The target is an integrase from Bacilli: MRIQMRLSKEARVVLEELKLEYLKKGEDKTSGVIVDEIFKHFSSNFQKVDWKSVQSAPKFNEILADYTSVNPTTLNLSNSTISTMSYIRDHFNYILDMKRTVYRSFVIRLVLKAYKLEKEGTDIYL

The starting nanobody, numbered sequentially like the target, is: DVQLQASGGGSVQAGGSLRLSCVASQNLDINTIVGWYRQVPGSQRERVALINNGTIFYAGSVEGRFTISRDNAKNSIYLQMNNLKPEDSAVYYCRAVDSKSYWGQGTQVTVSS

Predicted structure:
Amino acid sequence: MRIQMRLSKEARVVLEELKLEYLKKGEDKTSGVIVDEIFKHFSSNFQKVDWKSVQSAPKFNEILADYTSVNPTTLNLSNSTISTMSYIRDHFNYILDMKRTVYRSFVIRLVLKAYKLEKEGTDIYL
Amino acid sequence: DVQLQASGGGSVQAGGSLRLSCVASQNLDINTIVGWYRQVPGSQRERVALINNGTIFYAGSVEGRFTISRDNAKNSIYLQMNNLKPEDSAVYYCRAVDSKSYWGQGTQVTVSS
Repeated sequence: MRIQMRLSKEARVVLEELKLEYLKKGEDKTSGVIVDEIFKHFSSNFQKVDWKSVQSAPKFNEILADYTSVNPTTLNLSNSTISTMSYIRDHFNYILDMKRTVYRSFVIRLVLKAYKLEKEGTDIYL
Repeated sequence: DVQLQASGGGSVQAGGSLRLSCVASQNLDINTIVGWYRQVPGSQRERVALINNGTIFYAGSVEGRFTISRDNAKNSIYLQMNNLKPEDSAVYYCRAVDSKSYWGQGTQVTVSS
């Protein structure tokens, strides 16, 4: 499924960094495939993540910025990623003190932040 | 209510090996996140190794020397610790994450130079 959204500068940087890492291993992955893989990583375990602590963590906080690029980011996502994104969004509505609609761009940004924290050894679990 | 029993700690000389074991009182879901953490008095508990959905993470200081594994049939989590260094001395705790975290009681590892 092709979707467009405005991501923070740092969220786009994270996706480009991951693409470069795979390219160095001989794998040419799109940003959409990378997002699919990250959402698959969290699909069975997202309820075990301490999302409040992830959201408040000072490291990688710029990923969460509401800054929009002039141009939207285009992602080709699997149907399973779209479904997982909806489940995580519903979960965020219950566990985070959100006073407004949780956008898909926020879900992706917070999930990317969680992935970066976990990768670097920060405890992100309840 | 899951209880975790850690064992296998002890004293060894630098360069030695130990194998830590952690047995759960109940079957762990295949999707349960499991790991080993360590703590030196006066410091925060740090992650040593973690298995999450088939992906394994190691602290940089132990990568290449330590190996985490799990045996679902035995409800057990293991940490093989090779080429031990004095800075590896700590209390090691196993962890299982489900709806909440369950922690082992800890097992002391002491590495002398």

All structures and binding effects here are computed rather than measured, and may be mistaken.

Problem 1. Is N31T/I33V/G54E predicted to improve on the starting nanobody?

Solution. No, it is a large step backward. In the binder's CDR1, N31 makes a backbone hydrogen bond to target K48, and I33 rests against target N45, K48 and Y125, while G54 in CDR2 has no stable contact. The variant cannot be placed reliably on the target. Shortening I33 may weaken its packing, but no swap is isolated. The start remains the parent sequence.

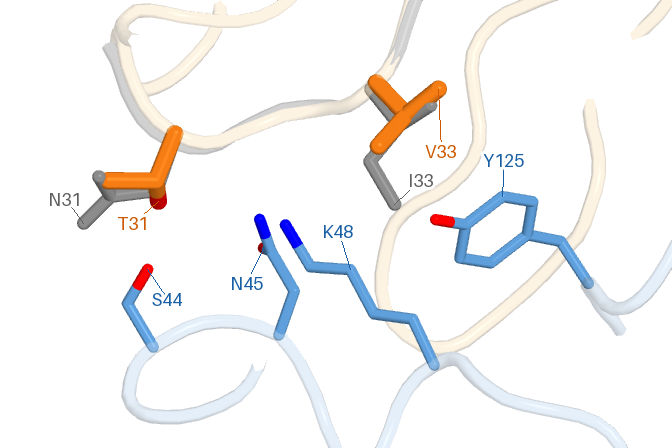
I33V and N31T are overlaid on the parent pose near target N45, K48 and Y125, with old side chains gray, new ones orange and target residues blue. In every panel, a dashed line is a polar contact in that particular model; the text goes by what most predictions agree on, which may be fewer bonds.

Problem 2. Is T32Q expected to make the binder stickier?

Solution. No, it is predicted to be about equally sticky. Threonine and glutamine both merely graze target K48 from CDR1, which may explain the indifference. The parent sequence keeps T32.

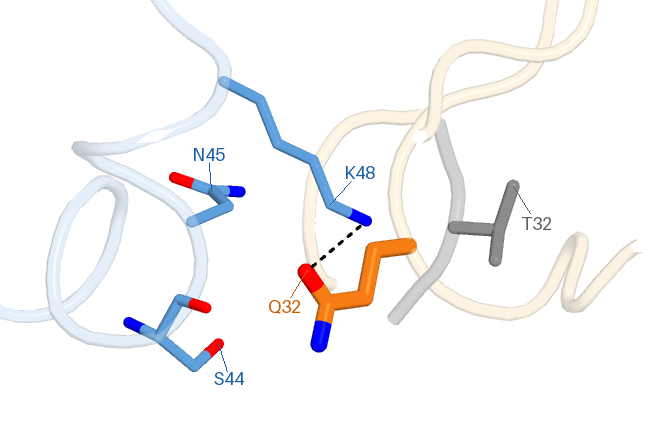
T32Q is shown beside target S44, N45 and K48.

Problem 3. Is predicted binding better, worse or the same with R95A?

Solution. Far worse. R95 in CDR3 forms a salt bridge with target D123, and with alanine no dependable binding pose emerges. Losing the charge pair is the likely cause, and R95 stays.

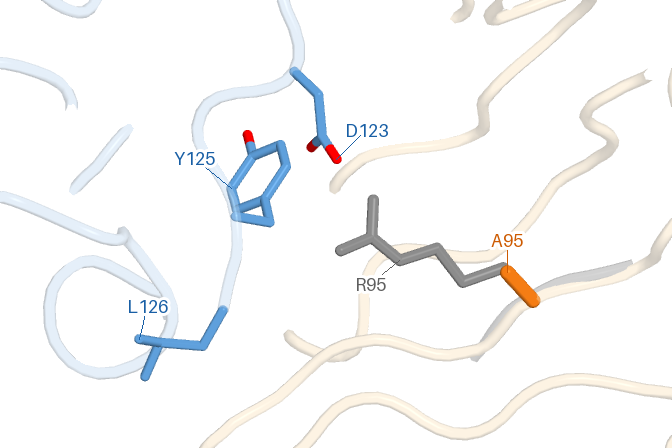
R95A is overlaid on the parent pose near target D123, Y125 and L126.

Problem 4. How does N31D/V97I/D98A fare against the parent sequence?

Solution. It fares better in the prediction and becomes the parent sequence. The contacts hardly explain why: binder residue 31 keeps its backbone hydrogen bond to target K48, while in CDR3, residue 97 still lies against target Y125 and residue 98 still grazes K48. Aspartate at 31 may complement the lysine's charge, and isoleucine offers the tyrosine more nonpolar surface, but the credit cannot be divided.

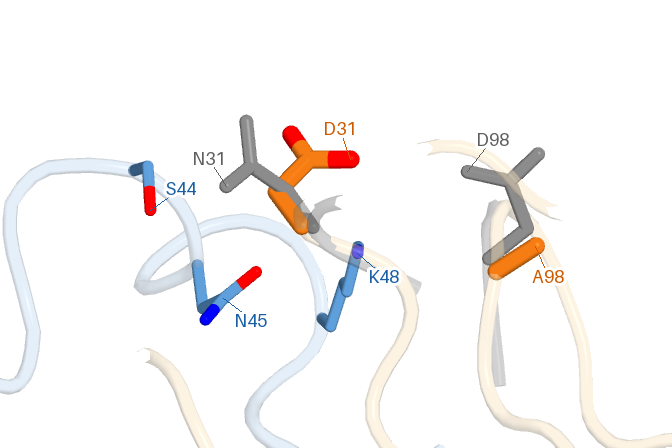
N31D and D98A are shown with target S44, N45 and K48.

Problem 5. Is D31W/T55S/A98V a predicted improvement?

Solution. No, it is a major setback and is dropped. In the parent, D31 has its backbone bond to target K48, A98 brushes that lysine, and T55 in CDR2 brushes target H41. The variant finds no convincing placement. Tryptophan may be too bulky at 31, though the other swaps could contribute.

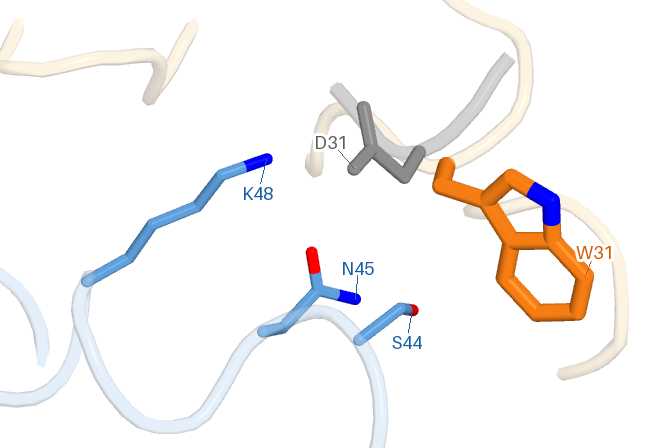
D31W is overlaid on the parent pose near target S44, N45 and K48.

Problem 6. Does R95L make the modelled binder stickier?

Solution. No, it is predicted to be much less sticky, so R95 stays. Leucine cannot replace the salt bridge to target D123, and the pose becomes uncertain. Together with R95A, this suggests that nonpolar bulk is no substitute for arginine's charged tip.

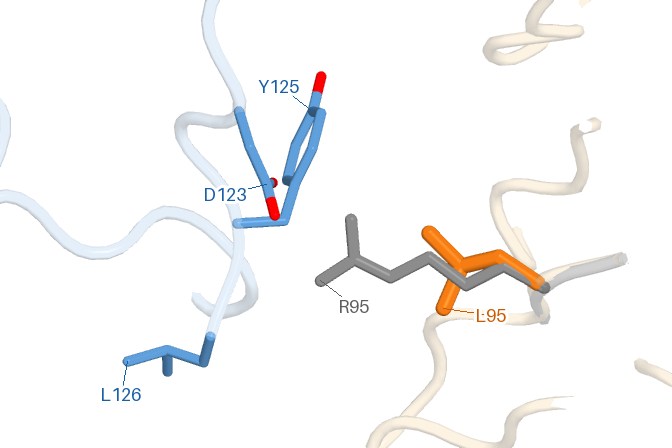
R95L is overlaid on the parent pose beside target D123, Y125 and L126.

Problem 7. Is L50Y/T55D/R95L expected to bind better, worse or the same?

Solution. Far worse, by prediction, and it is discarded. The parent's L50, in CDR2, lightly contacts target E118 and Y125, T55 grazes target H41, and R95 pairs with target D123. No reliable pose remains. R95L is already very damaging alone, so this design says little about the other swaps.

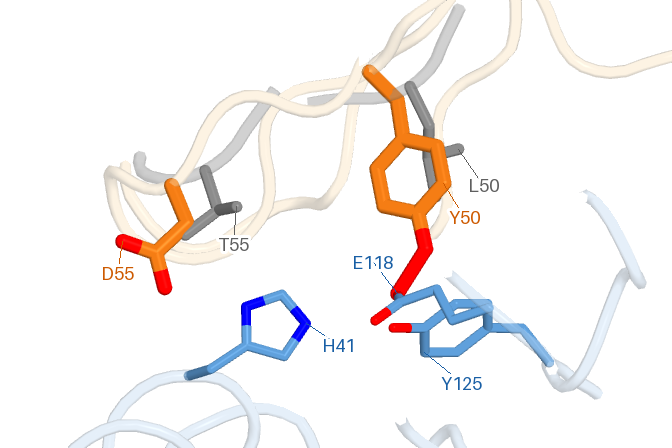
L50Y and T55D are shown with target H41, E118 and Y125.

Problem 8. How does A98W fare in the prediction?

Solution. It fares better and joins the parent sequence. Tryptophan, like alanine, only skims target K48. The gains appear nearby: binder I97 adds a backbone hydrogen bond to K48, and binder S101 bonds backbone to backbone with target L126. The large side chain may help indirectly, by favoring a CDR3 shape that presents its backbone to the target.

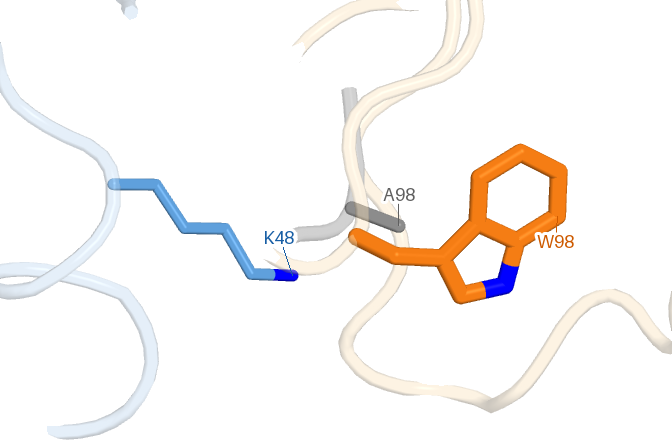
A98W is shown beside target K48.

Problem 9. Is N52I/F57L/S99K predicted to improve on the parent sequence?

Solution. Yes, it is an improvement, and all three swaps carry forward. In CDR2, N52 lies against target H41 and hydrogen bonds to target N45, E118 and Y125. I52 gives up those bonds and packs against H41 and Y125. Nearby, L57 keeps the phenylalanine's contact with E118 but loses H41, while residue 99 in CDR3 still only grazes target L126. Binder R47, in the framework, and T55 lose their packing against target G121 and H41, respectively.

With these losses, the contacts alone do not explain the gain. Burying polar groups costs them their bonds to water, so a nonpolar residue may suit these target rings better, but no swap is tested alone.

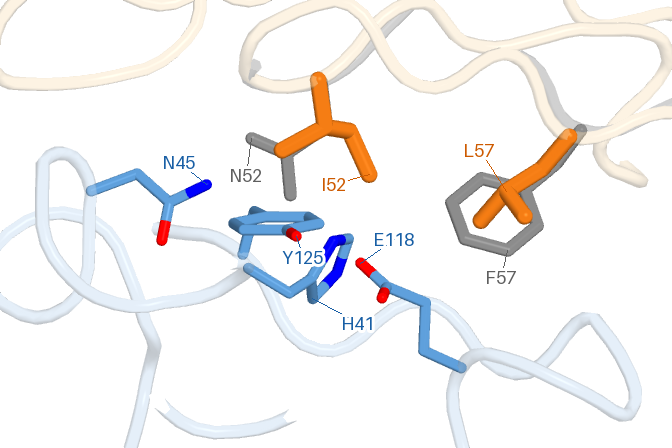
N52I and F57L are shown with target H41, N45, E118 and Y125.

Problem 10. Is I33P/L57R/S101V expected to make the binder stickier?

Solution. No, it is computed to be far less sticky and is dropped. The parent's I33 nestles against target N45, K48 and Y125, L57 meets target E118, and S101 hydrogen bonds to the backbone of target L126. The variant has no trustworthy pose. Proline could distort CDR1, arginine puts charge at a packing site, and valine lacks serine's hydroxyl, so any of them might be responsible.

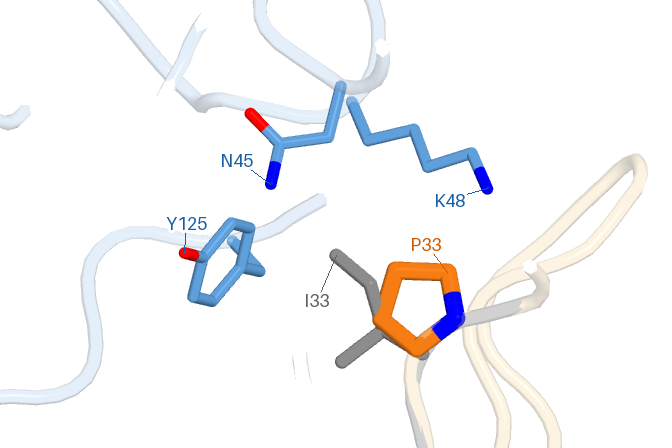
I33P is overlaid on the parent pose near target N45, K48 and Y125.

Problem 11. Is computed binding better, worse or the same with T32E/I97W/K100M?

Solution. Much worse, leaving the parent sequence unchanged. Binder T32 and K100 only brush target K48 and L126, respectively, whereas I97 packs against target K48 and Y125 and has a backbone bond to K48. The variant's placement is unresolved. Crowding by tryptophan at 97 is a plausible but unproven cause.

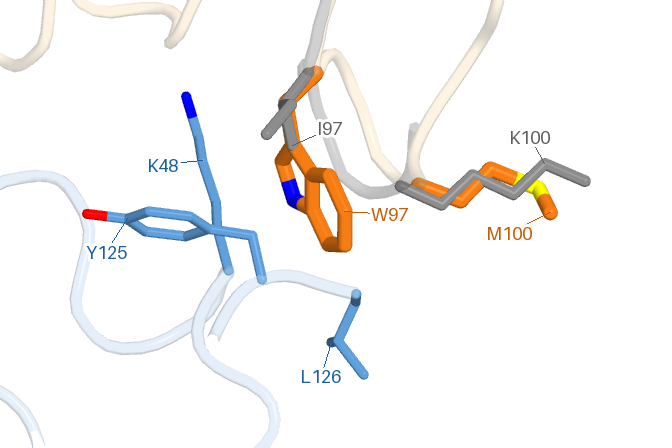
I97W and K100M are overlaid on the parent pose near target K48, Y125 and L126.

Problem 12. How does the CDR2 design L50E/N53F/T55N fare?

Solution. It is predicted to fare far worse and is set aside. Before the swaps, L50 leans on target Y125, N53 skims target K40, H41 and S44, and T55 skims H41. Afterward, no pose is dependable. Glutamate at 50 would replace nonpolar packing with a negative charge near target E118, which may contribute.

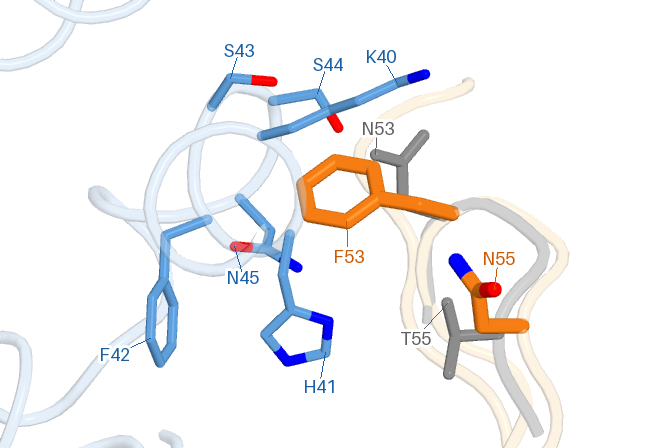
N53F and T55N are overlaid on the parent pose beside target K40 through N45.

Problem 13. Is L50F/K100R/S101T a predicted improvement?

Solution. No, it is a long step backward and is not kept. In the parent, L50 meets target Y125, K100 grazes target L126, and S101 bonds to the L126 backbone. The variant cannot be positioned with confidence. Each swap preserves chemical character but adds bulk, suggesting limited room at 50 or 101 without showing which.

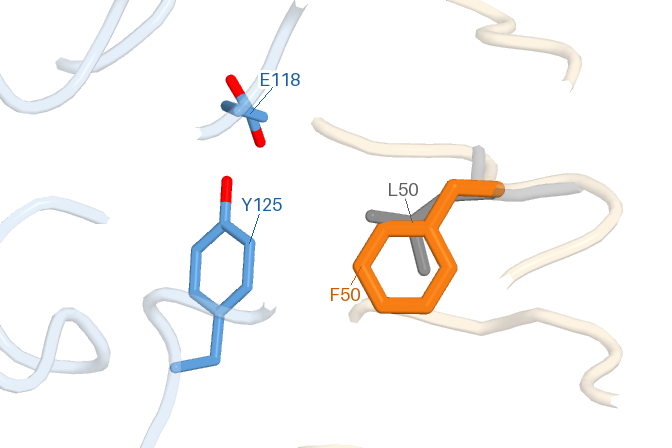
L50F is shown with target E118 and Y125.

Problem 14. Does D31Q/R95K/I97D make the modelled binder stickier?

Solution. No, it is predicted to be far less sticky, and the parent sequence stands. Binder D31 and I97 make backbone bonds to target K48, I97 packs against K48 and target Y125, and R95 engages target D123 and the Y125 backbone. The variant lacks a credible pose. Lysine keeps the charge but not arginine's bonding geometry, and aspartate is poorly suited to packing on a ring. This combination cannot show whether lysine alone would serve.

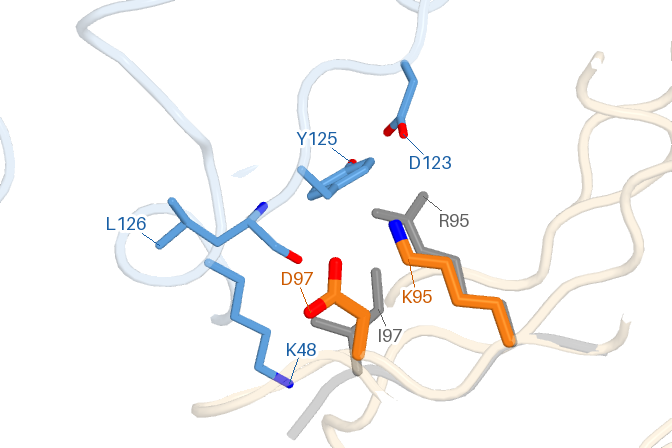
I97D and R95K are overlaid on the parent pose near target K48, D123, Y125 and L126.

Problem 15. Is predicted binding better, worse or the same with G54E?

Solution. Better, and E54 enters the parent sequence. Neither residue holds a steady target contact, but binder R47 and T55 regain their packing against target G121 and H41. Replacing flexible glycine may steady CDR2. The result also suggests that the CDR1 swaps caused the loss in Problem 1, although the parent differs.

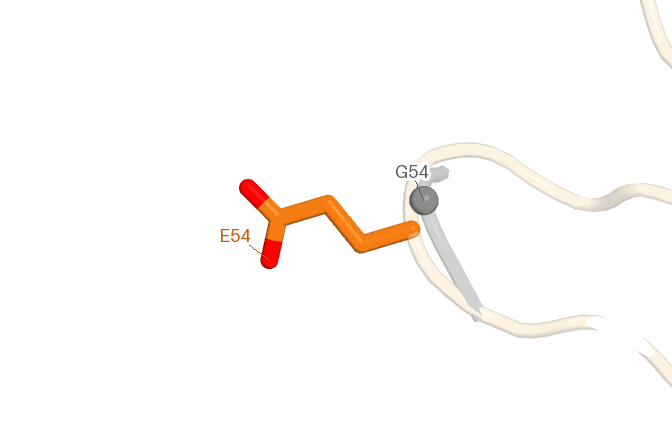
G54E is shown with no target residue close enough to draw.

Problem 16. How does I33T fare against the parent sequence?

Solution. It fares far worse in the prediction, so I33 stays. Isoleucine fits against target N45, K48 and Y125, while threonine leaves the pose uncertain. Threonine is also branched, but smaller and polar, so this site appears to need isoleucine's full nonpolar shape. The designs containing valine and proline here agree.

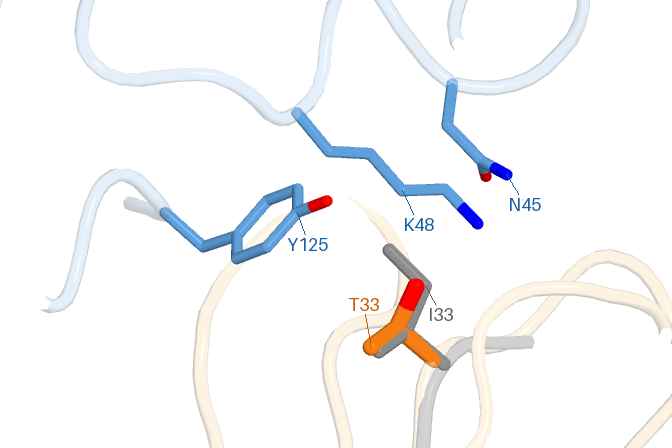
I33T is overlaid on the parent pose near target N45, K48 and Y125.

Problem 17. Is L57K predicted to be an improvement?

Solution. No, it is a large step backward, and L57 is retained. Lysine still lies against target E118 but forms no salt bridge with it. Meanwhile, binder R47, L50 and T55 lose their packing against target G121, Y125 and H41, respectively. The charge seems to unsettle the surrounding interface without gaining a partner.

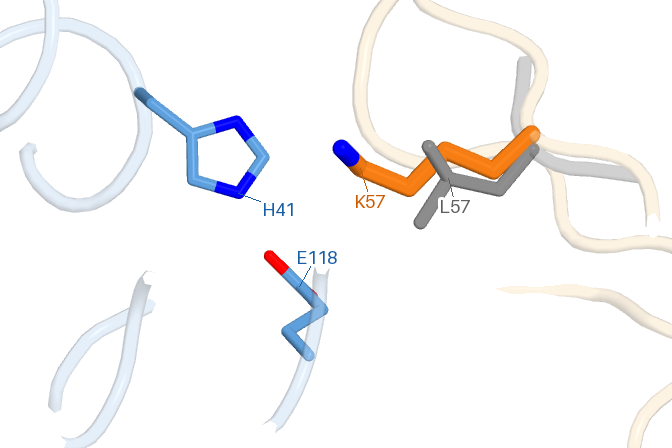
L57K is shown with target H41 and E118.

The best design overall comes from Problem 15. It carries N31D/N52I/G54E/F57L/V97I/D98W/S99K, has a confidently modelled interface, and is predicted to bind far better than the start.

Its sequence is: DVQLQASGGGSVQAGGSLRLSCVASQNLDIDTIVGWYRQVPGSQRERVALIINETILYAGSVEGRFTISRDNAKNSIYLQMNNLKPEDSAVYYCRAIWKKSYWGQGTQVTVSS

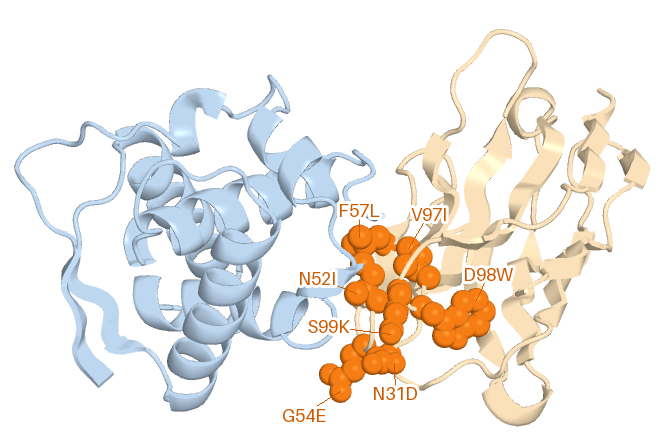
The final complex shows the target in pale blue and the binder in pale orange, with side chains that differ from the start as orange spheres.

The predictions favor a binder that surrounds target Y125 with medium-sized aliphatic side chains, namely I33, L50, I52 and I97, and sets L57 against target E118. They also favor R95, paired with target D123. Single swaps give the clearest support for I33, L57 and R95. Hydrogen bonds involving backbone atoms tie binder D31 and I97 to target K48, R47 to target E118, and S101 to target L126, while binder N53 bonds to target S44. W98 and E54 are favored despite little direct contact, perhaps because they shape their loops.

The predictions argue against a nonpolar residue at binder position 95, a smaller polar one at 33, and lysine at 57, even with a target glutamate beside it. Less certainly, since the evidence comes from combined swaps, they also discourage aromatic or acidic residues at 50 and 97 and branched ones at 101.